Scientist: The target is an S26 family signal peptidase from an uncultured Campylobacter species, possibly just one domain: MFYKFDLIINYTESMPIGLYQLYQDNNFQKNDLVILYSDITHGFLLKKIAATAGDLVNTNREGVHINGISIKNTKVFEFGSHQERLNFTPMNRILEKNEIFVVGEHPKSFDSRYFGVIDINKSRVKKIKPILTFKGSSNG

The starting binder is a nanobody, numbered sequentially along its chain rather than by an antibody scheme: EVKLVESGGGLVQPGGSLRLSCAASGSIFGILMMGWYRQTPGKQRDLVADIMGRHSTSYGDSVKGRFTISRDNTKNTVYLQMNSLKPEDTAVYYCYGVKLSGPRYWGQGTQVTVSS

In silico complex, binder last:
């Protein structure tokens, strides 16, 4: 939507279709929603924070566990939606300060399973909140 | 088509200031982020600053605290206030704009030279 009002209409993959609002807040917490600009895809990604500093992140082909709790829809795929090979490096570590691990709702979301943790001081990442979304509308 | 036009570049002494402007026109509906990259000859473009929406700013490490990006709420224009300029800030500064999805849009660039 118009950045003049800090509103975004999301039709991108990984998060529900709908209206979101940007807001200025540097306190990134688990379950916060974020928008980030990826130099890998040269585009915006909308994701949810699954882990922050101090959380234990374990990833394998079966999925993501945060502090031993399984995160649903996080199985690791060999190929993306366009038949591109996805790189995966298993992780088993505690996140450091300024690190977040993000996931999308869609099983084939391109997220931290593939590009790793995000350093919030070195990345273009901002918090968003949903205003009006359509349940079950994630595009992946 | 989105057209981005930079202005405000020039020659300035070390320690000086410049203010860059970038005006967007054309098919500007849906531009979510605007900002600047800079490039010296033979190097890749480096992020200088961008602004997402009204207040969501990001800065490259080498300019944080010295440069300020802002936007005019009544125009499709973003500004880069560059203070405490150093010789290493010498570069061509490119305005860019990004919609939620689709290509990045680039301006033609404006030269900034910081020299005695």
């Amino acid at each position: 939507m118009f950045y003049k009002f800090d509103l975004i209409i999301n039709y991108t993959e990984s998060m529900p279709i709908g209206l979101y609002q940007l807001y200025q807040d540097n306190n990134f917490q688990k379950n916060d929603l974020v928008i980030l600009y990826s130099d890998i895809t040269h585009g915006f990604l909308l994701k949810k924070i699954a882990a922050t500093a101090g959380d234990l992140v374990n990833t394998n082909r079966e999925g993501v566990h945060i502090n031993g709790i399984s995160i649903k829809n996080t199985k690791v795929f060999e190929f993306g939606s366009h038949q591109e090979r996805l790189n995966f490096t298993p992780m088993n570590r505690i996140l450091e300060k300024n690190e977040i691990f993000v996931v999308g709702e869609h099983p084939k979301s391109f997220d931290s399973r593939y590009f790793g943790v995000i350093d919030i001081n070195k990345s273009r990442v901002k918090k968003i909140k949903p205003i009006l979304t359509f349940k079950g509308s994630s595009n992946g | 088509e989105v057209k981005l036009v930079e202005s405000g570049g020039g020659l300035v002494q070390p320690g000086g200031s410049l203010r860059l402007s970038c005006a967007a026109s054309g098919s500007i509906f849906g531009i979510l982020m605007m900002g600047w990259y800079r490039q010296t000859p033979g190097k890749q473009r480096d992020l200088v600053a961008d602004i997402m929406g009204r207040h969501s700013t990001s800065y490259g490490d080498s300019v944080k605290g010295r440069f300020t990006i802002s936007r005019d709420n009544t125009k499709n224009t973003v500004y880069l206030q560059m203070n405490s300029l150093k010789p290493e800030d010498t570069a061509v500064y490119y305005c860019y704009g990004v919609k939620l999805s689709g290509p990045r849009y680039w301006g033609q660039g404006t030269q900034v030279t910081v020299s005695s």

Where do they meet?

Colleague: The target offers a hydrophobic patch of Ile8, Leu22, Ile35, Tyr37 and Phe44, along with its N-terminal residues and the basic Arg124 and Lys126. All three CDRs and some framework residues take part. The structures are computed, not measured, and every effect comes from a prediction model's rating of the interface.

Scientist: The first candidate combines G53A in CDR2 with L100F in CDR3. What do those residues touch?

Colleague: Gly53 grazes the target's Asp6 and Leu22, while Leu100 rests against its Asn10 and Thr12. Predicted affinity is about unchanged, so neither mutation is kept. Phe100 reaches the target's Ile8, Phe44 and Leu46, and Ala53 skims Lys126, but the binder shifts and loses other contacts, perhaps cancelling any benefit.

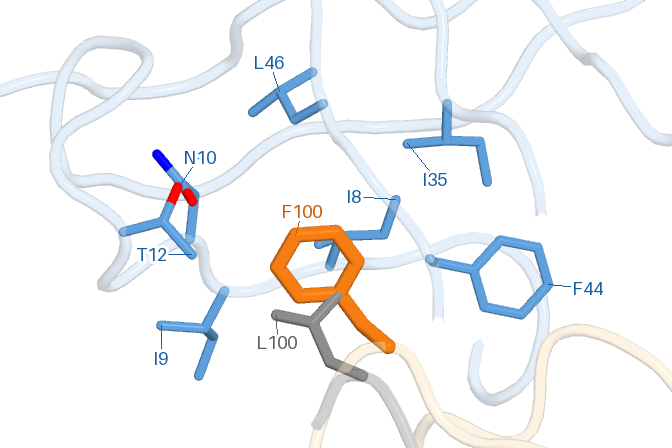
L100F near the target's Ile8, Phe44 and Leu46, with the old side chain gray, the new one orange and target residues blue. In every panel, a dashed line is a polar contact in that particular model; the text counts only contacts that most of the models share.

Scientist: What about M33E in CDR1?

Colleague: Met33 lies against the target's Tyr37 and Phe44. The mutation is computed to be unfavorable and is dropped. Glu33 forms a salt bridge with the target's Arg124, but the binder moves and its own Tyr37 loses a hydrogen bond to that arginine. A charge beside the aromatic patch probably costs more than it returns.

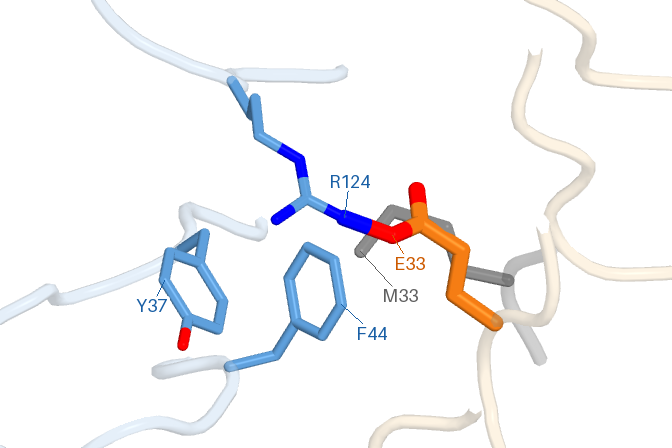
M33E with the target's Tyr37, Phe44 and Arg124.

Scientist: And L32V with L100M?

Colleague: Leu32, in CDR1, touches the target's Ile8 and Phe44, and Leu100 still meets Asn10 and Thr12. The modelled interaction holds level, and the starting design stays. Val32 keeps both partners, and Met100 gains Phe44, including a backbone hydrogen bond. Possibly offsetting that, the binder's Tyr37 again lets go of Arg124.

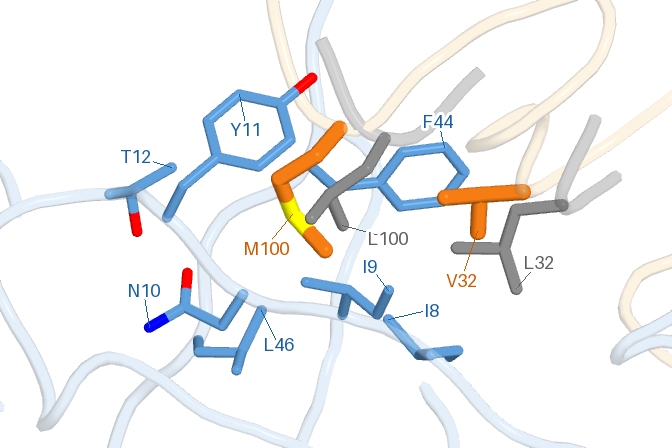
L32V and L100M near the target's Ile8, Thr12 and Phe44.

Scientist: What does L100F do alone?

Colleague: It replaces the leucine beside the target's Asn10 and Thr12, with no appreciable predicted change, and is not retained. The ring adds Ile8, Ile35, Phe44 and Leu46 as partners, while the binder's Arg54 loses a hydrogen bond to the target's Lys4 backbone. Extra hydrophobic contact here seems insufficient by itself.

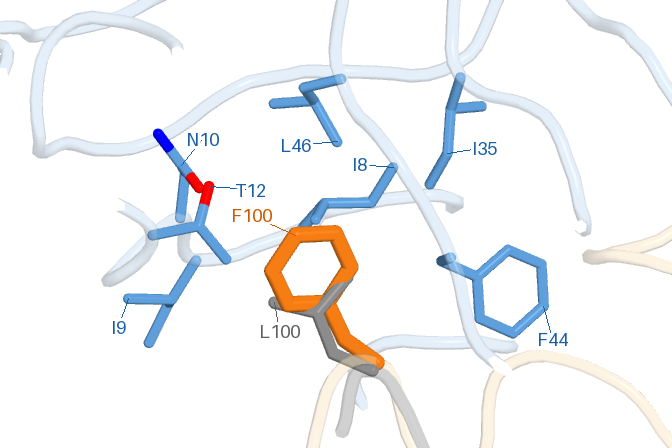
L100F among the target's Ile8, Ile35, Phe44 and Leu46.

Scientist: How about reversing a CDR3 charge with R104E?

Colleague: Arg104 only brushes the target's Tyr37 and His42. This is a predicted gain and becomes the best design so far. Glu104 lies against the target's Tyr37 and hydrogen-bonds to it. An acid may also suit a site containing Arg124 better than another arginine does.

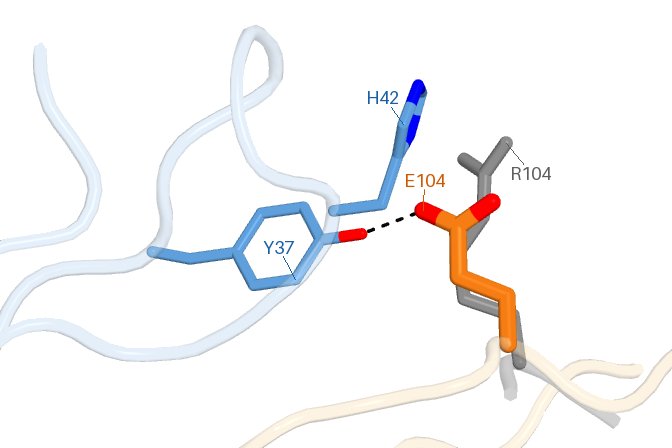
R104E beside the target's Tyr37 and His42.

Scientist: On that background, what happens with R54I and V98L?

Colleague: Arg54, in CDR2, contacts and hydrogen-bonds with the target's Lys4 and Asp6. Val98, in CDR3, sits against its Tyr37 and Phe44. The modelled interaction gets stronger, and both mutations carry forward. Ile54 meets Phe5 and keeps the backbone bond to Asp6, while the longer Leu98 also reaches Arg124. The binder repositions, and its Asp50 forms a salt bridge with the target's Lys126. The fit may be better overall, but neither mutation can be credited separately.

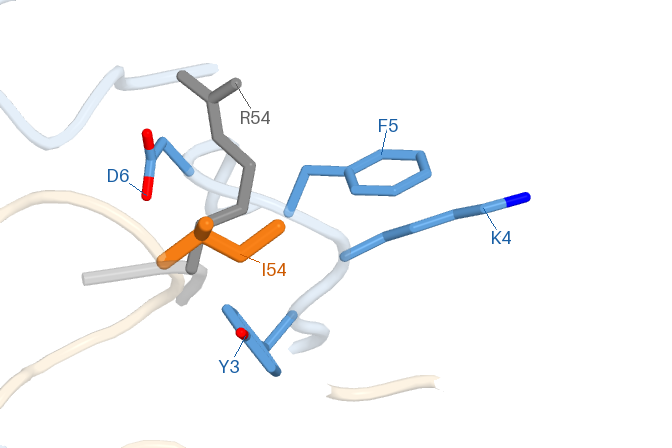
R54I alongside the target's Lys4, Phe5 and Asp6.

Scientist: What comes of L32I?

Colleague: Leu32 now nestles against the target's Tyr3 and Phe44. The predicted loss is large, so leucine stays. Ile32 trades Tyr3 for Ile8, and the binder's residues 54 and 100 lose contacts with the target's N-terminal segment. Branching near the backbone might disturb this arrangement, although valine was tolerated in the earlier pose, alongside L100M.

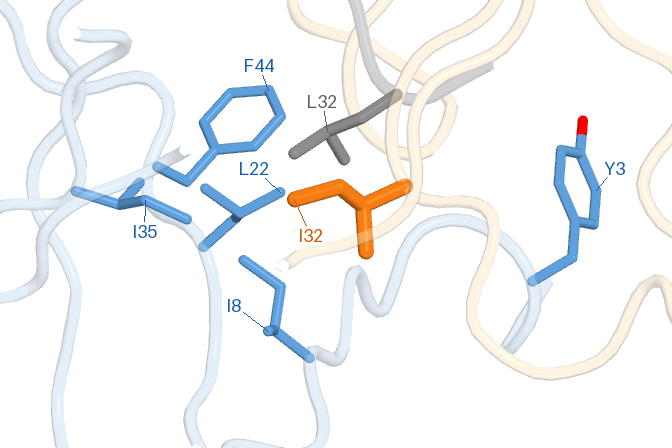
L32I with the target's Tyr3, Ile8 and Phe44.

Scientist: And L100M by itself?

Colleague: In this pose Leu100 touches the target's Met1, Phe2 and Tyr3, and shares a backbone hydrogen bond with Phe44. Computed affinity hardly moves, and the mutation is set aside. Met100 keeps that bond but turns to Ile35 and Phe44, apparently an even exchange of hydrophobic partners.

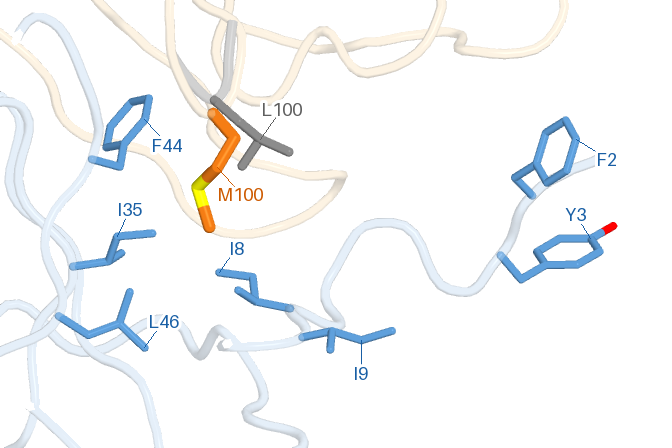
L100M near the target's Phe2, Tyr3, Ile35 and Phe44.

Scientist: What about I54D with S58Y, both in CDR2?

Colleague: Ile54 contacts the target's Phe5 and bonds through its backbone to Asp6, while Ser58 hydrogen-bonds to Asn26 and Lys126. The pair is expected to reduce affinity sharply and is discarded. Asp54 bonds to Gln24 instead, Tyr58 leans on Arg124, and the displaced binder loses its salt bridge to Lys126. Repulsion from Asp6 or the missing serine bonds could be responsible.

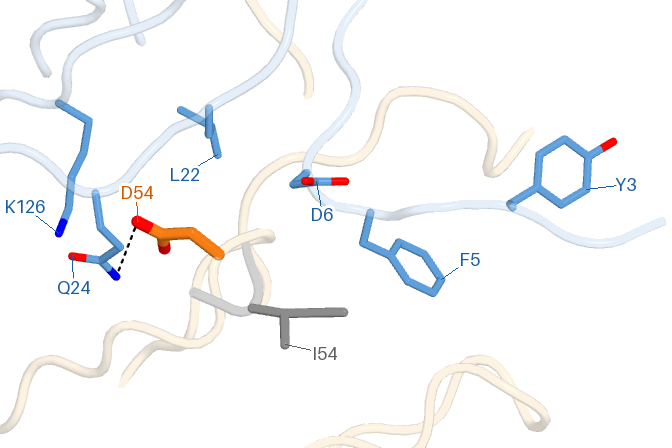
I54D near the target's Phe5, Asp6 and Gln24.

Scientist: Suppose L100M is paired with F29L in CDR1?

Colleague: Phe29 touches the target's Phe2, and Leu100 lies along its first three residues. Together the mutations are computed to be favorable, giving a new best design so far. Leu29 has no lasting target contact, while Met100 meets Tyr3, Ile35 and Phe44. The binder's Leu32 and Met33 regain Ile8 and Phe44, respectively. Since L100M alone was neutral, F29L appears to matter, alone or jointly, perhaps by letting CDR1 settle.

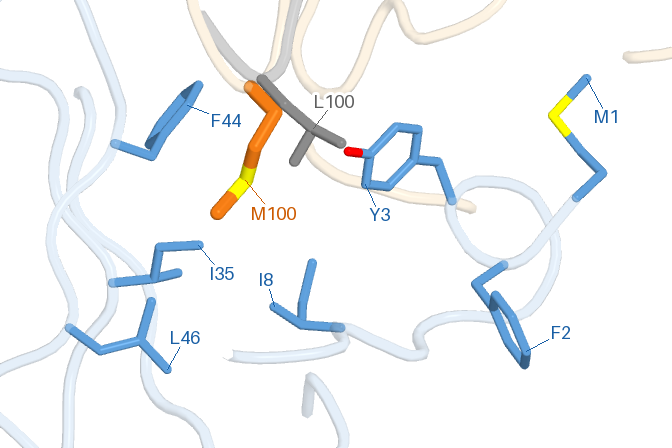
L100M with the target's Tyr3, Ile35 and Phe44.

Scientist: From there, how do L32F and G102T fare?

Colleague: Leu32 sits among the target's Tyr3, Ile8 and Phe44. Gly102, in CDR3, makes backbone hydrogen bonds to its Tyr37 and His42. The modelled interaction gets much weaker, and neither is adopted. No reliable binding arrangement emerges, so the new contacts are unknown. Either larger side chain might crowd its surroundings.

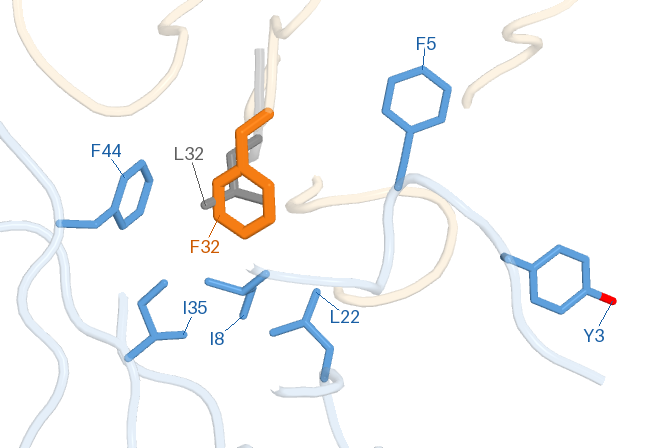
L32F near the target's Tyr3, Ile8 and Phe44.

Scientist: And L98W with P103A, both in CDR3?

Colleague: Leu98 touches the target's Tyr37, Phe44 and Arg124, while Pro103 just skims Tyr37 and His42. That brings a large predicted loss, so both are left behind. Trp98 has the same partners and Ala103 no consistent ones, but the binder's Leu32 and Leu47 lose contacts. The bulky ring could wedge the surfaces apart, or removing proline could loosen the loop.

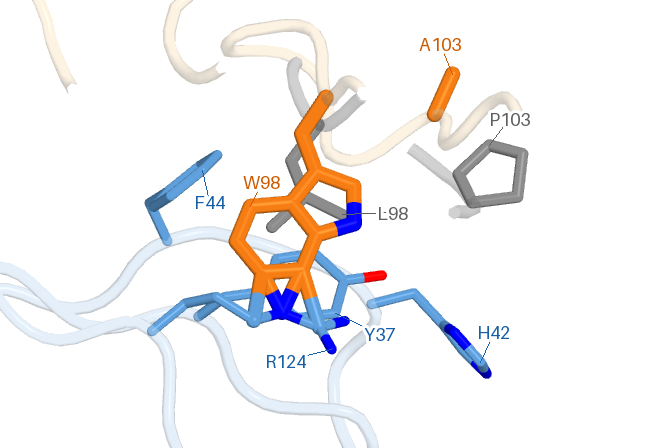
L98W and P103A by the target's Tyr37, His42, Phe44 and Arg124.

Scientist: What happens with S58E and G102N?

Colleague: Ser58 hydrogen-bonds to the target's Asn26 and Lys126, and Gly102 to its Tyr37 and His42. This candidate is computed to be strongly unfavorable and is not kept. The binder reorients, with Glu58 forming a salt bridge to Arg124 and Asn102 holding no stable contact. The new ion pair probably cannot replace the hydrogen bonds lost at both positions.

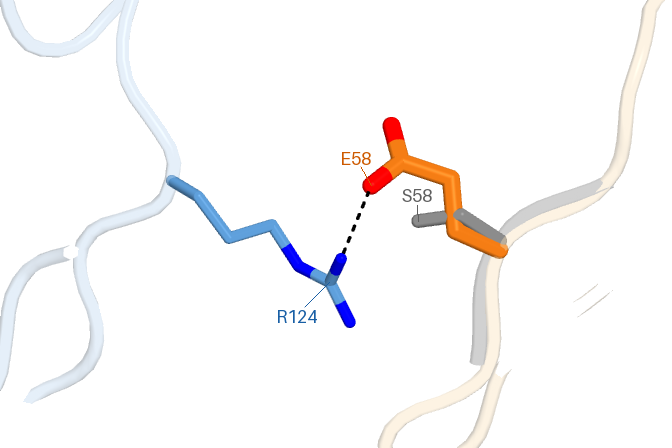
S58E beside the target's Arg124, with the old binder laid onto the new pose.

Scientist: How about M52Y in CDR2?

Colleague: Met52 fits among the target's Leu22, Ile35, Phe44 and Lys126. Tyrosine is expected to reduce affinity, so methionine remains. The ring has the same neighbors, but the binder's framework Tyr37 and Leu47 lose the target's Lys122. A rigid ring may sit less comfortably here than a flexible chain.

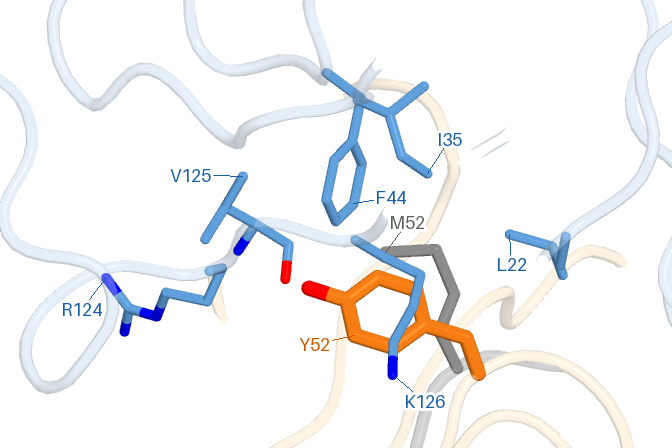
M52Y among the target's Leu22, Ile35, Phe44 and Lys126.

Scientist: What does I54G do?

Colleague: Ile54 now rests against the target's Lys4, still with its backbone bond to Asp6. The modelled interaction gets weaker, and isoleucine is retained. Glycine preserves the bond but loses the Lys4 contact, and the framework again releases Lys122. The side chain likely contributes packing and steadies the loop.

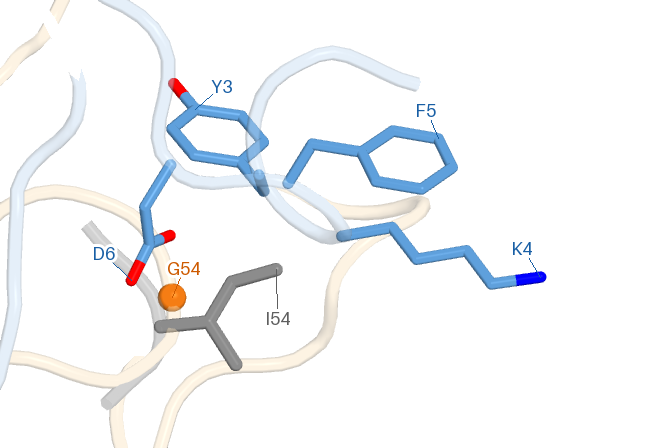
I54G near the target's Lys4 and Asp6.

Scientist: And I54T with S56L?

Colleague: Ile54 has those same partners, and Ser56, also in CDR2, touches the target's Lys126. The result is a predicted loss, so neither carries forward. Thr54 adds a hydrogen bond to Asp6, and Leu56 spreads across Asp6, Leu22, Tyr23, Gln24 and Lys126. Yet position 54 loses Lys4, the binder's Met33 loses Lys126, and the framework loses Lys122, which may outweigh the additions.

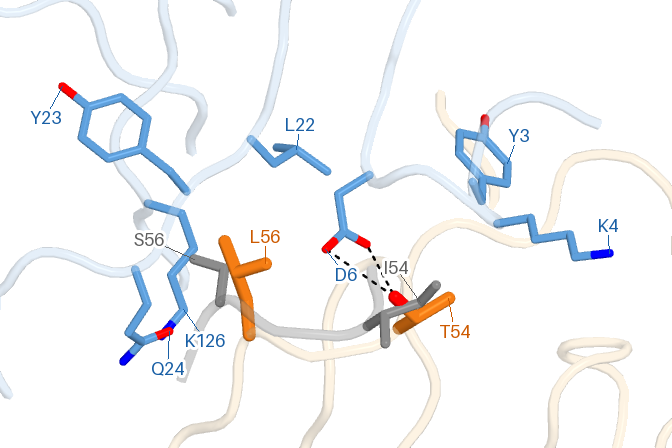
I54T and S56L near the target's Asp6, Leu22, Gln24 and Lys126.

Scientist: What about I31Y in CDR1 with G53Y?

Colleague: Ile31 grazes the target's Tyr3, and Gly53 lightly meets Tyr3, Asp6 and Leu22. The pair is computed to be unfavorable and is dropped. Tyr31 finds no regular partner, while Tyr53 presses against Tyr3, Asp6, Ile8 and Leu22. The binder's Leu32 loses Tyr3 and its framework loses Lys122, so the added bulk may displace existing contacts.

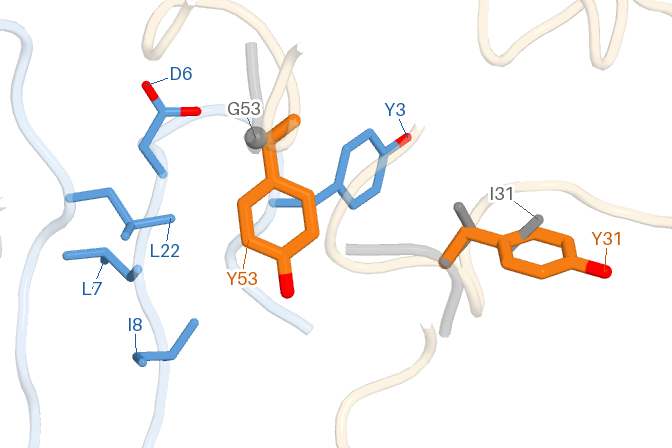
I31Y and G53Y near the target's Tyr3, Asp6, Ile8 and Leu22.

Scientist: Which design comes out best overall?

Colleague: The one carrying F29L, R54I, V98L, L100M and R104E, which has a confidently modelled interface and a large predicted gain over the start: EVKLVESGGGLVQPGGSLRLSCAASGSILGILMMGWYRQTPGKQRDLVADIMGIHSTSYGDSVKGRFTISRDNTKNTVYLQMNSLKPEDTAVYYCYGLKMSGPEYWGQGTQVTVSS

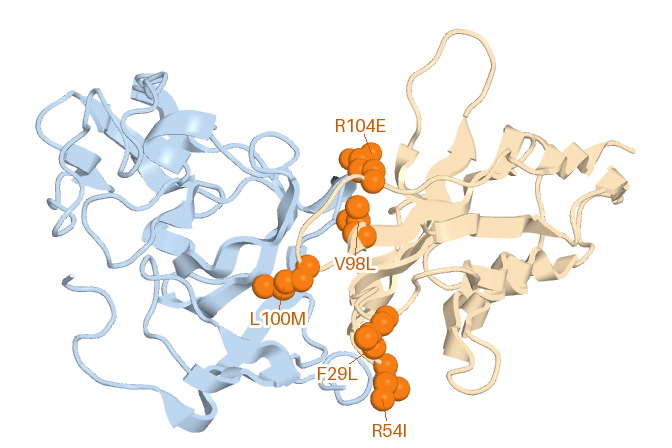
The whole final complex, with the target pale blue, the binder pale orange and side chains that differ from the start as orange spheres.

Scientist: So what does this target want from a binder?

Colleague: The predictions favor medium-sized hydrophobic side chains around the target's Phe44, supplied by the binder's Leu32, Met33, Met52, Leu98 and Met100. Position 100 is the forgiving one, accepting leucine, methionine or phenylalanine in the backgrounds tried. Isoleucine is preferred at 54, beside the target's Lys4.

Around that core they favor well-placed polar groups. In the final model, the binder's Asp50 pairs with the target's Lys126, and Glu104 with Arg124. The binder's Tyr37 bonds to Arg124 and the Lys122 backbone, with Leu47 also against Lys122. Ser58 and Gly102 supply hydrogen bonds that look worth preserving, though neither was mutated alone.

The predictions argue against an acid at 33, isoleucine at 32, tyrosine at 52 and glycine at 54. From paired mutations, they more tentatively disfavor large rings at 32, 53 and 98. Above all, they favor keeping the core and the framework contacts seated together over adding contacts at any one position.